# Fitting a helical minibinder to a cytotoxin's tryptophan loop

A tryptophan in a loop, with several arginines nearby, marked this site on a cytotoxin from Thermodesulfobacteriota. Every structure below was computed rather than measured, as was every gain or loss.

Target sequence (possibly a single domain): MKHRFTRRFEKAYARLPEDVKGLFDKKLNQFLQNPWYPSFRTKRIRSTGNVWEARLTKKYRFTFEINQDVIIFRNIGSHDIIDGEKD

Starting 66-residue binder: NFAEEDLKQYQLMLKEFREKFQEALRSDSGISPEELKEYEEYGKELEKEYLKALEAYEKEKKKENQ

Here is the predicted structure of the unmutated complex.
């Protein structure tokens, strides 16, 4: 699938520890090929209508939308980012 | 109508997940016990979310018919 990063995601990514950035970069291609791979624990954020959450690690999550064939990455960080999508 | 869209998306996701699971089971490289456990646990989580979406949809449909 094609993908894009929002400005919010880019700012959040830049603030991540370098090892977490590297892990995201390493897993990005696997995620684009199969967002439903079990370790990502992908699920909808119900109050948003179109936003999904996925797990990068036990601590770190990222959020995204799927528009046709494009994944739009919205945010990345701790669990708190999920609450930010519900507003 | 979020309830209907949620239901449709989880139906599609479950289908794709099950297909990928079957592909993994058939692969020549095999599937590890840890990987099998992750597929089963995630599958149970998805079914739970599907049932929640179905309940929400049916509740919305009853309101439309009243």
């Amino acid at each position: 699938m094609k993908h894009r990063f929002t400005r919010r995601f880019e700012k959040a990514y830049a603030r991540l520890p370098e090892d977490v950035k590297g892990l995201f970069d390493k897993k990005l291609n696997q995620f684009l090929q199969n967002p439903w791979y079990p370790s990502f624990r992908t699920k909808r954020i119900r109050s948003t209508g179109n936003v999904w959450e996925a797990r990068l690690t036990k601590k770190y999550r990222f959020t995204f939308e799927i528009n046709q064939d494009v994944i739009i990455f919205r945010n990345i960080g701790s669990h708190d980012i999920i609450d930010g999508e519900k507003d | 109508n979020f309830a209907e869209e949620d239901l449709k998306q989880y139906q599609l996701m479950l289908k794709e997940f099950r297909e990928k699971f079957q592909e993994a089971l058939r692969s020549d490289s095999g599937i590890s016990p840890e990987e099998l456990k992750e597929y089963e646990e995630y599958g149970k989580e998805l079914e739970k979310e599907y049932l929640k979406a179905l309940e929400a949809y049916e509740k919305e449909k009853k309101k439309e018919n009243q």

The binder's first helix lay against target Trp36, Arg44 and Trp52, while its second reached target Tyr37, Pro38, Arg41 and Arg46. Each mutant was built from and compared with the working design, meaning the best so far. Residues are the binder's unless assigned to the target.

## The first helix and the target tryptophans

The predicted effect of p.Phe2Gln/p.Gln9Glu/p.Glu16Leu was strongly negative. Phe2 had rested on target Gly49, Gln9 had lain against target Arg44 and Trp52, and Glu16 had hydrogen-bonded to target Trp36. Leucine cannot make that bond, but the mutant could not be placed reliably, so the cause stayed uncertain.

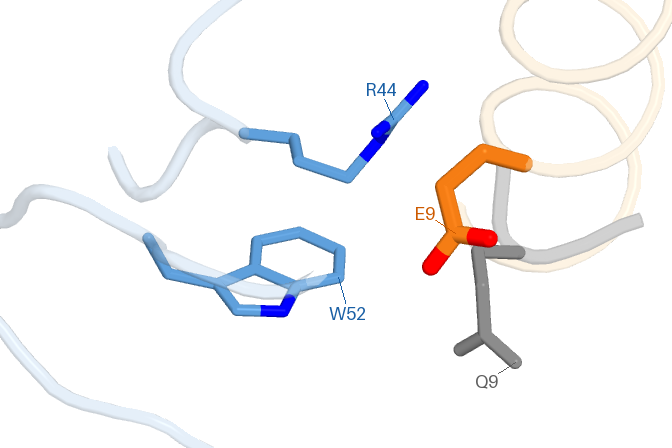
The p.Gln9Glu change beside target Arg44 and Trp52, with the old side chain gray, the new one orange and target residues blue. Dashes in these pictures mark polar contacts in a single prediction; only those that persist from model to model count as bonds in the text.

For p.Asp6Asn/p.Met13Ala, the predicted effect was strongly positive, and this became the working design. Asn6 hydrogen-bonded to target Arg44, replacing aspartate's salt bridges to target Arg44 and Arg46. Ala13 kept methionine's contact with target Trp36 but not with target Trp52, which gained packing from Tyr10 and a hydrogen bond from Gln9. A smaller residue may have let the helix settle, outweighing lost salt bridges to target Arg41, though neither change was tested alone.

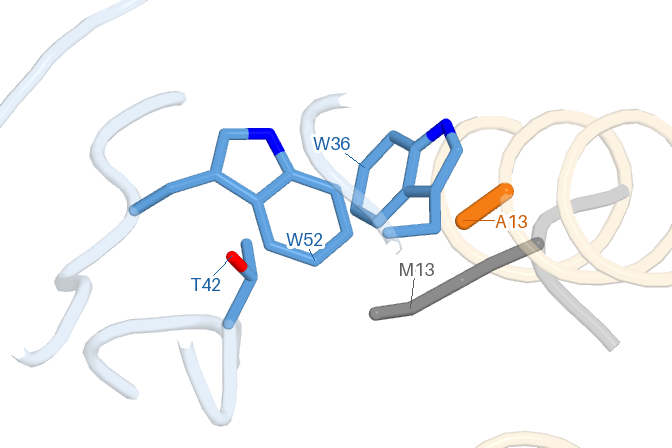
The p.Met13Ala change with target Trp36, Thr42 and Trp52.

The calculation heavily disfavored p.Glu5Trp/p.Glu16Ile/p.Phe17Met. Glu5 had only grazed target Arg44 and Gly49, whereas Glu16 and Phe17 had both engaged target Trp36. Disturbing that pair was a plausible cost, but no dependable pose emerged to show it.

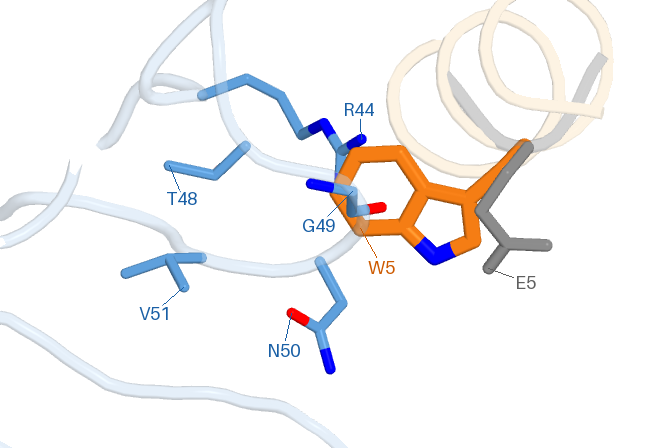
The p.Glu5Trp change, overlaid on the earlier pose, near target Arg44, Thr48 and Gly49.

Mutant p.Asn6Gln/p.Ala13Val/p.Tyr42Met was predicted to weaken binding greatly. Position 6 switched from target Arg44 to the backbone of target Gly49, and Val13 reached target Trp52, which lost its hydrogen bond from Gln9. On the second helix, Met42 still touched target Trp36 and Arg41 but lacked tyrosine's packing on target Pro38 and its bond to the target Thr42 backbone.

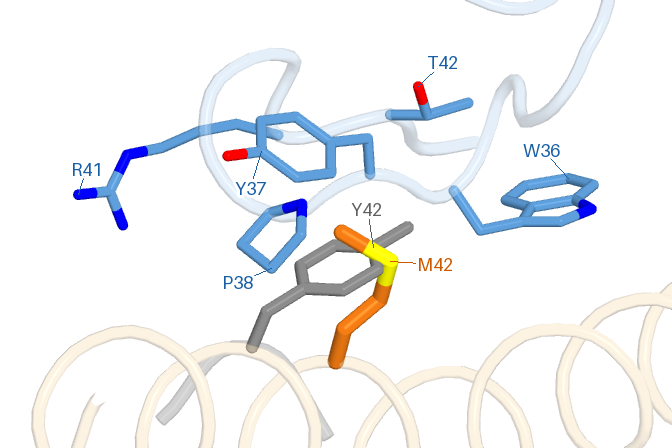
The p.Tyr42Met change among target Trp36, Pro38, Arg41 and Thr42.

## The amino terminus and the target arginines

Mutant p.Phe2Tyr/p.Asn6Asp/p.Lys48Gln was computed to be favorable and became the working design, retaining Ala13. Tyr2 covered target Thr48 and Gly49 as phenylalanine had, and Asp6 recovered its salt bridges to target Arg44 and Arg46. Position 48 made no lasting contact before or after, while Glu38 and Glu45 now paired with target Arg41. A more negative binder may have suited this basic patch, but the individual contributions were not separated.

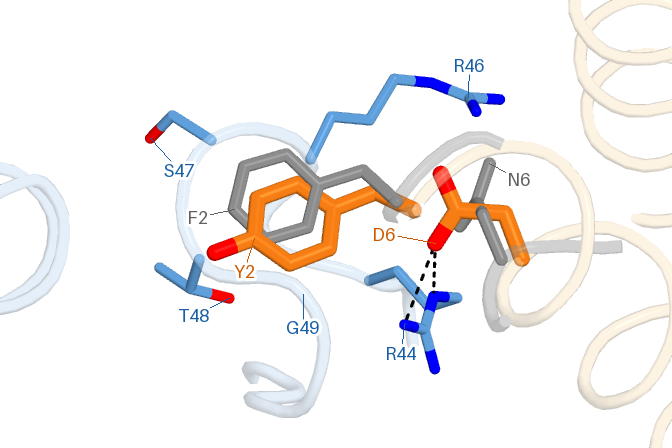
The p.Phe2Tyr/p.Asn6Asp changes beside target Arg44, Arg46, Thr48 and Gly49.

## Around target Trp36, Tyr37 and Pro38

The combination p.Glu16Arg/p.Phe17Tyr/p.Glu45Gln was predicted to be very damaging. Arg16 leaned on target Trp36 without glutamate's hydrogen bond, and Tyr17 scarcely reached the ring that phenylalanine had packed against. Target Arg41 lost its salt bridges from both position 45 and Glu38, suggesting a poorer charge match.

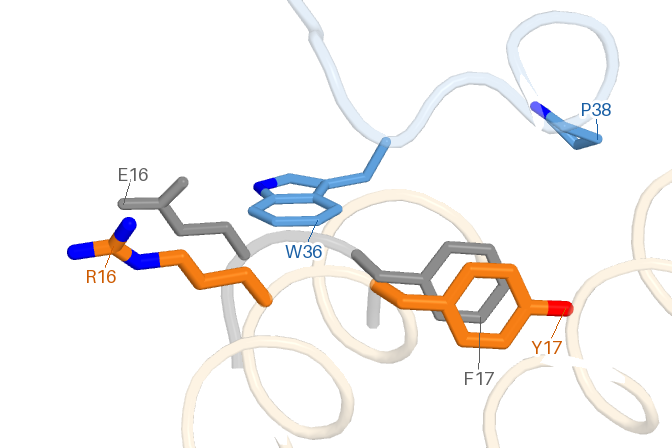
The p.Glu16Arg/p.Phe17Tyr changes with target Trp36 and Pro38.

With p.Ala13Val/p.Glu16Asp/p.Tyr39His, predicted binding weakened sharply. Val13 still met target Trp36, but Asp16 lost the hydrogen bond to it, and Phe17 moved onto target Pro38. His39 kept tyrosine's contact with target Pro38 but not target Tyr37. Aspartate preserved the charge at position 16 but was probably too short to reach the indole NH.

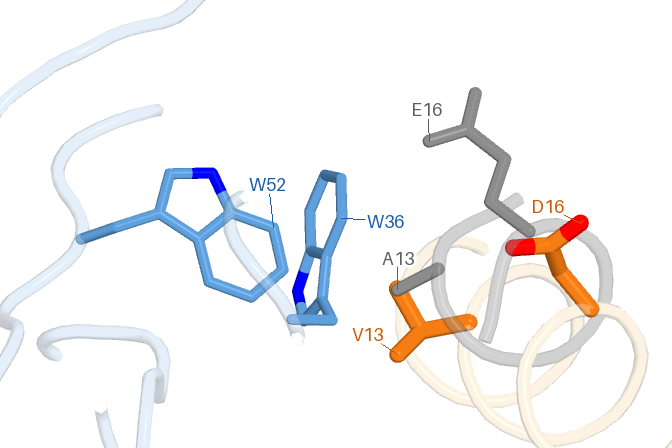
The p.Ala13Val/p.Glu16Asp changes near target Trp36 and Trp52.

The swap p.Phe17Tyr/p.Tyr39Phe was computed to be highly unfavorable. It added a hydroxyl to the ring contacting target Trp36 and removed one from the ring against target Tyr37 and Pro38. Conservative as that looked, it yielded no trustworthy pose from which to read new contacts.

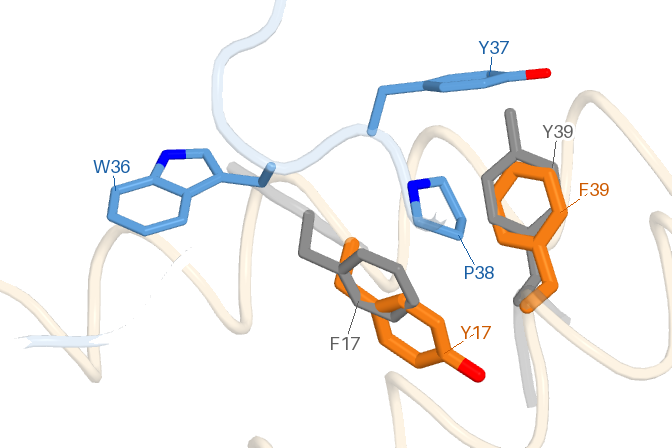
The p.Phe17Tyr/p.Tyr39Phe changes around target Trp36, Tyr37 and Pro38.

A large negative effect was predicted for p.Glu16Lys/p.Leu46Phe. Leu46 had just brushed target Thr42, and the larger Phe46 reached target Trp36. However, Lys16 could not accept that tryptophan's hydrogen bond, Tyr2 left target Gly49, and Gln9 left target Trp52. The added packing apparently did not compensate.

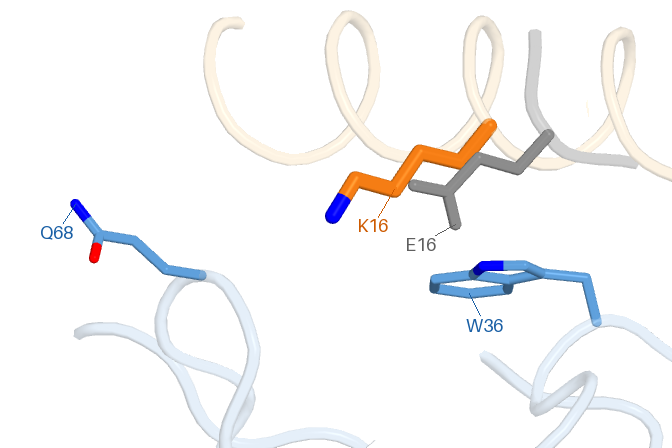
The p.Glu16Lys change with target Trp36 and Gln68.

Mutant p.Glu35Asp/p.Tyr39Phe was strongly disfavored by the calculation. The shorter Asp35 lost glutamate's hydrogen bond to target Tyr37, while Phe39 preserved the ring contacts with target Tyr37 and Pro38. Tyr42 also stopped packing against target Thr42. Either the reduced reach or the missing hydroxyl could have mattered.

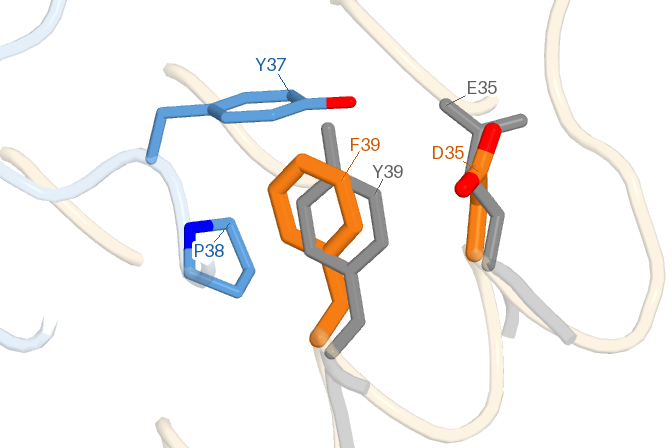
The p.Glu35Asp/p.Tyr39Phe changes beside target Tyr37 and Pro38.

## The binder's tyrosines and their neighbors

For p.Tyr2Lys/p.Phe17Val/p.Glu38Val, the computed effect was very unfavorable. The changes removed the rings lying against target Thr48, Gly49 and Trp36, along with an acid paired with target Arg41. The modelled placement was too uncertain to say what the replacements did.

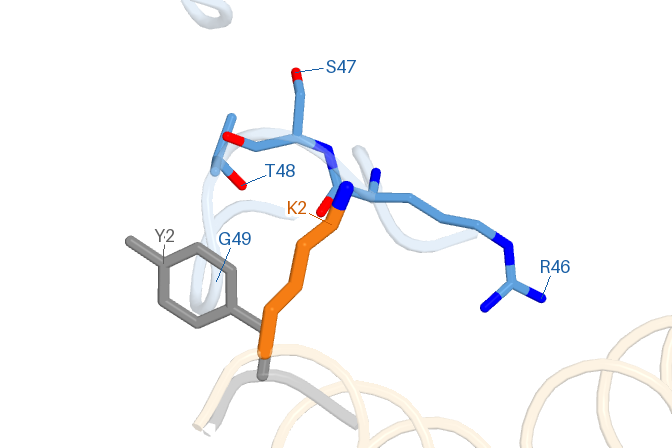
The p.Tyr2Lys change, overlaid on the earlier pose, near target Arg46, Thr48 and Gly49.

The set p.Glu16Lys/p.Lys20Arg/p.Tyr42Trp was predicted to weaken binding substantially. Arg20 kept lysine's contact with target Asn34 and added a bond to the target Gln33 backbone, but Lys16 met target Trp36 without a hydrogen bond. Trp42 held target Pro38 and Arg41 while losing target Trp36 and Thr42, suggesting that a bigger ring could not reproduce tyrosine's fit.

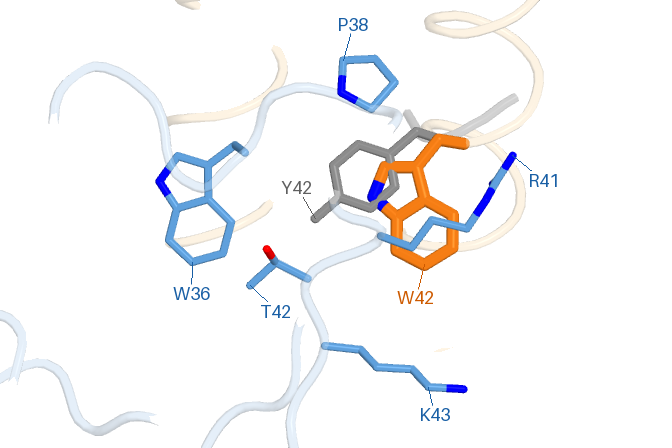
The p.Tyr42Trp change among target Trp36, Pro38, Arg41 and Thr42.

The pair p.Tyr2Leu/p.Tyr39Phe had a strongly negative predicted effect. Leu2 only skimmed target Thr48 and Gly49, perhaps because a branched side chain covers that surface less well than a flat ring. Phe39 again kept its packing, yet Glu38 lost its salt bridge to target Arg41 and Tyr42 its packing on target Thr42.

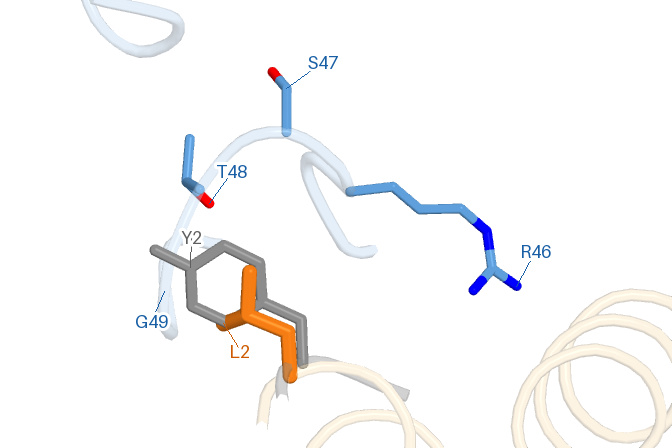
The p.Tyr2Leu change beside target Ser47, Thr48 and Gly49.

Mutant p.Tyr42Asn/p.Ala53Asp was predicted to be severely damaging. Asn42 traded tyrosine's broad contacts for a bond to the target Pro38 backbone. Ala53 had hardly touched target Arg46, whereas Asp53 formed a salt bridge with target Arg44. The binder shifted, and Tyr2 came off target Thr48 and Gly49, so the new polar bonds seemingly came at the expense of packing.

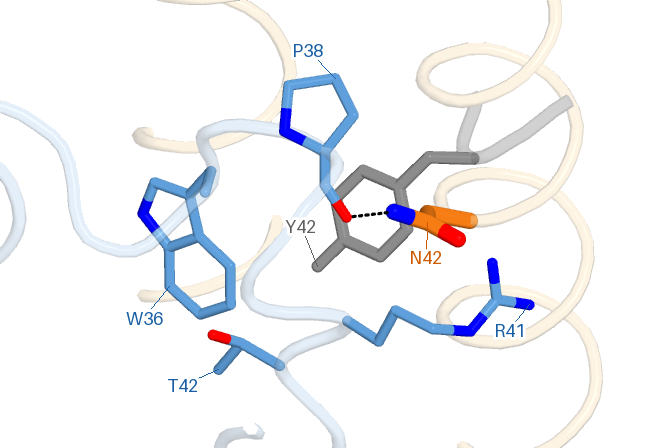
The p.Tyr42Asn change with target Trp36, Pro38, Arg41 and Thr42.

## Facing target Arg44

The calculation disfavored p.Asp6Asn/p.Glu16Arg/p.Leu46Met, plainly though not drastically. Asn6 exchanged its salt bridges for a hydrogen bond to target Arg44, Arg16 lost the bond to target Trp36, and position 46 remained marginal. Since Asn6 had also appeared in a favored mutant, Arg16 was the likelier liability, though it was not isolated.

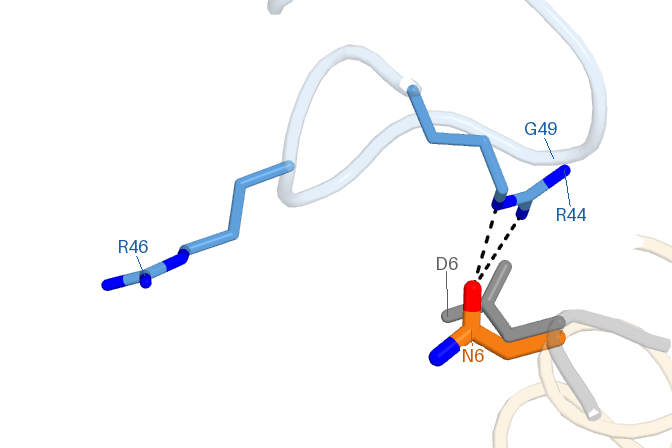
The p.Asp6Asn change near target Arg44, Arg46 and Gly49.

The computed effect of p.Asp6Thr/p.Tyr10Met/p.Tyr39Phe was highly unfavorable. Asp6 had held target Arg44 by its charge, and Tyr10 had bonded to its backbone. The mutant adopted a different pose, with Met10 against target Trp36, Thr6 barely reaching that ring, and Phe39 on target Pro38 and Arg41. The lost polar contacts had probably helped orient the helix.

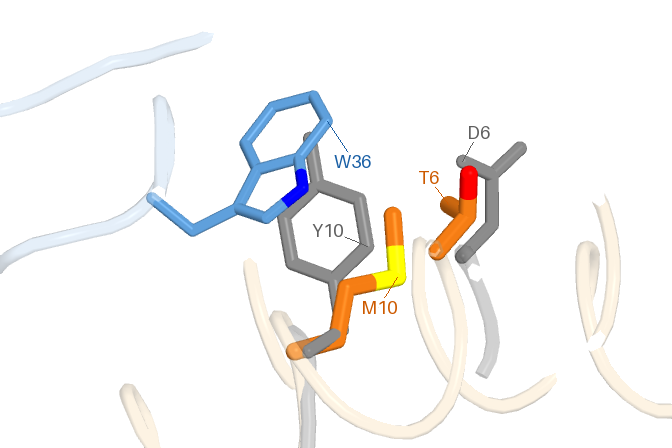
The p.Asp6Thr/p.Tyr10Met changes near target Trp36, with the old binder overlaid on the new pose.

## The whole interface

The best design was p.Phe2Tyr/p.Met13Ala/p.Lys48Gln relative to the start, with position 6 back at aspartate. It was strongly favored over the starting binder by the calculation, and its interface was modelled with confidence.

Final sequence: NYAEEDLKQYQLALKEFREKFQEALRSDSGISPEELKEYEEYGKELEQEYLKALEAYEKEKKKENQ

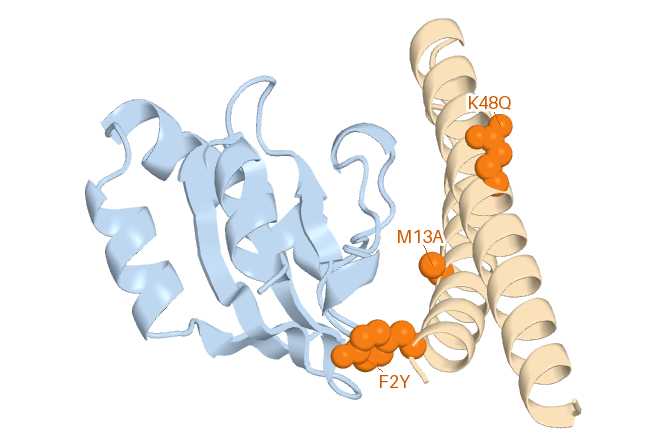
The final complex, with the target pale blue, the binder pale orange and side chains that differ from the start as orange spheres.

The predictions favored surrounding target Trp36 with a small residue at 13, a glutamate long enough to accept a hydrogen bond at 16, and phenylalanine at 17. They favored tyrosines at 10 and 42, where packing combined with bonds to the target backbone, plus an aromatic ring at 2 and Glu35 and Tyr39 beside target Tyr37. Acids at 6, 38, 45 and 49 matched the target arginines, although asparagine was workable at 6.

Because changes always came in groups, the cautions are inferences too. The predictions argued against basic, hydrophobic or shorter residues at 16, non-aromatic residues at 2, and replacing Phe17, Tyr39 or Tyr42, even with another aromatic.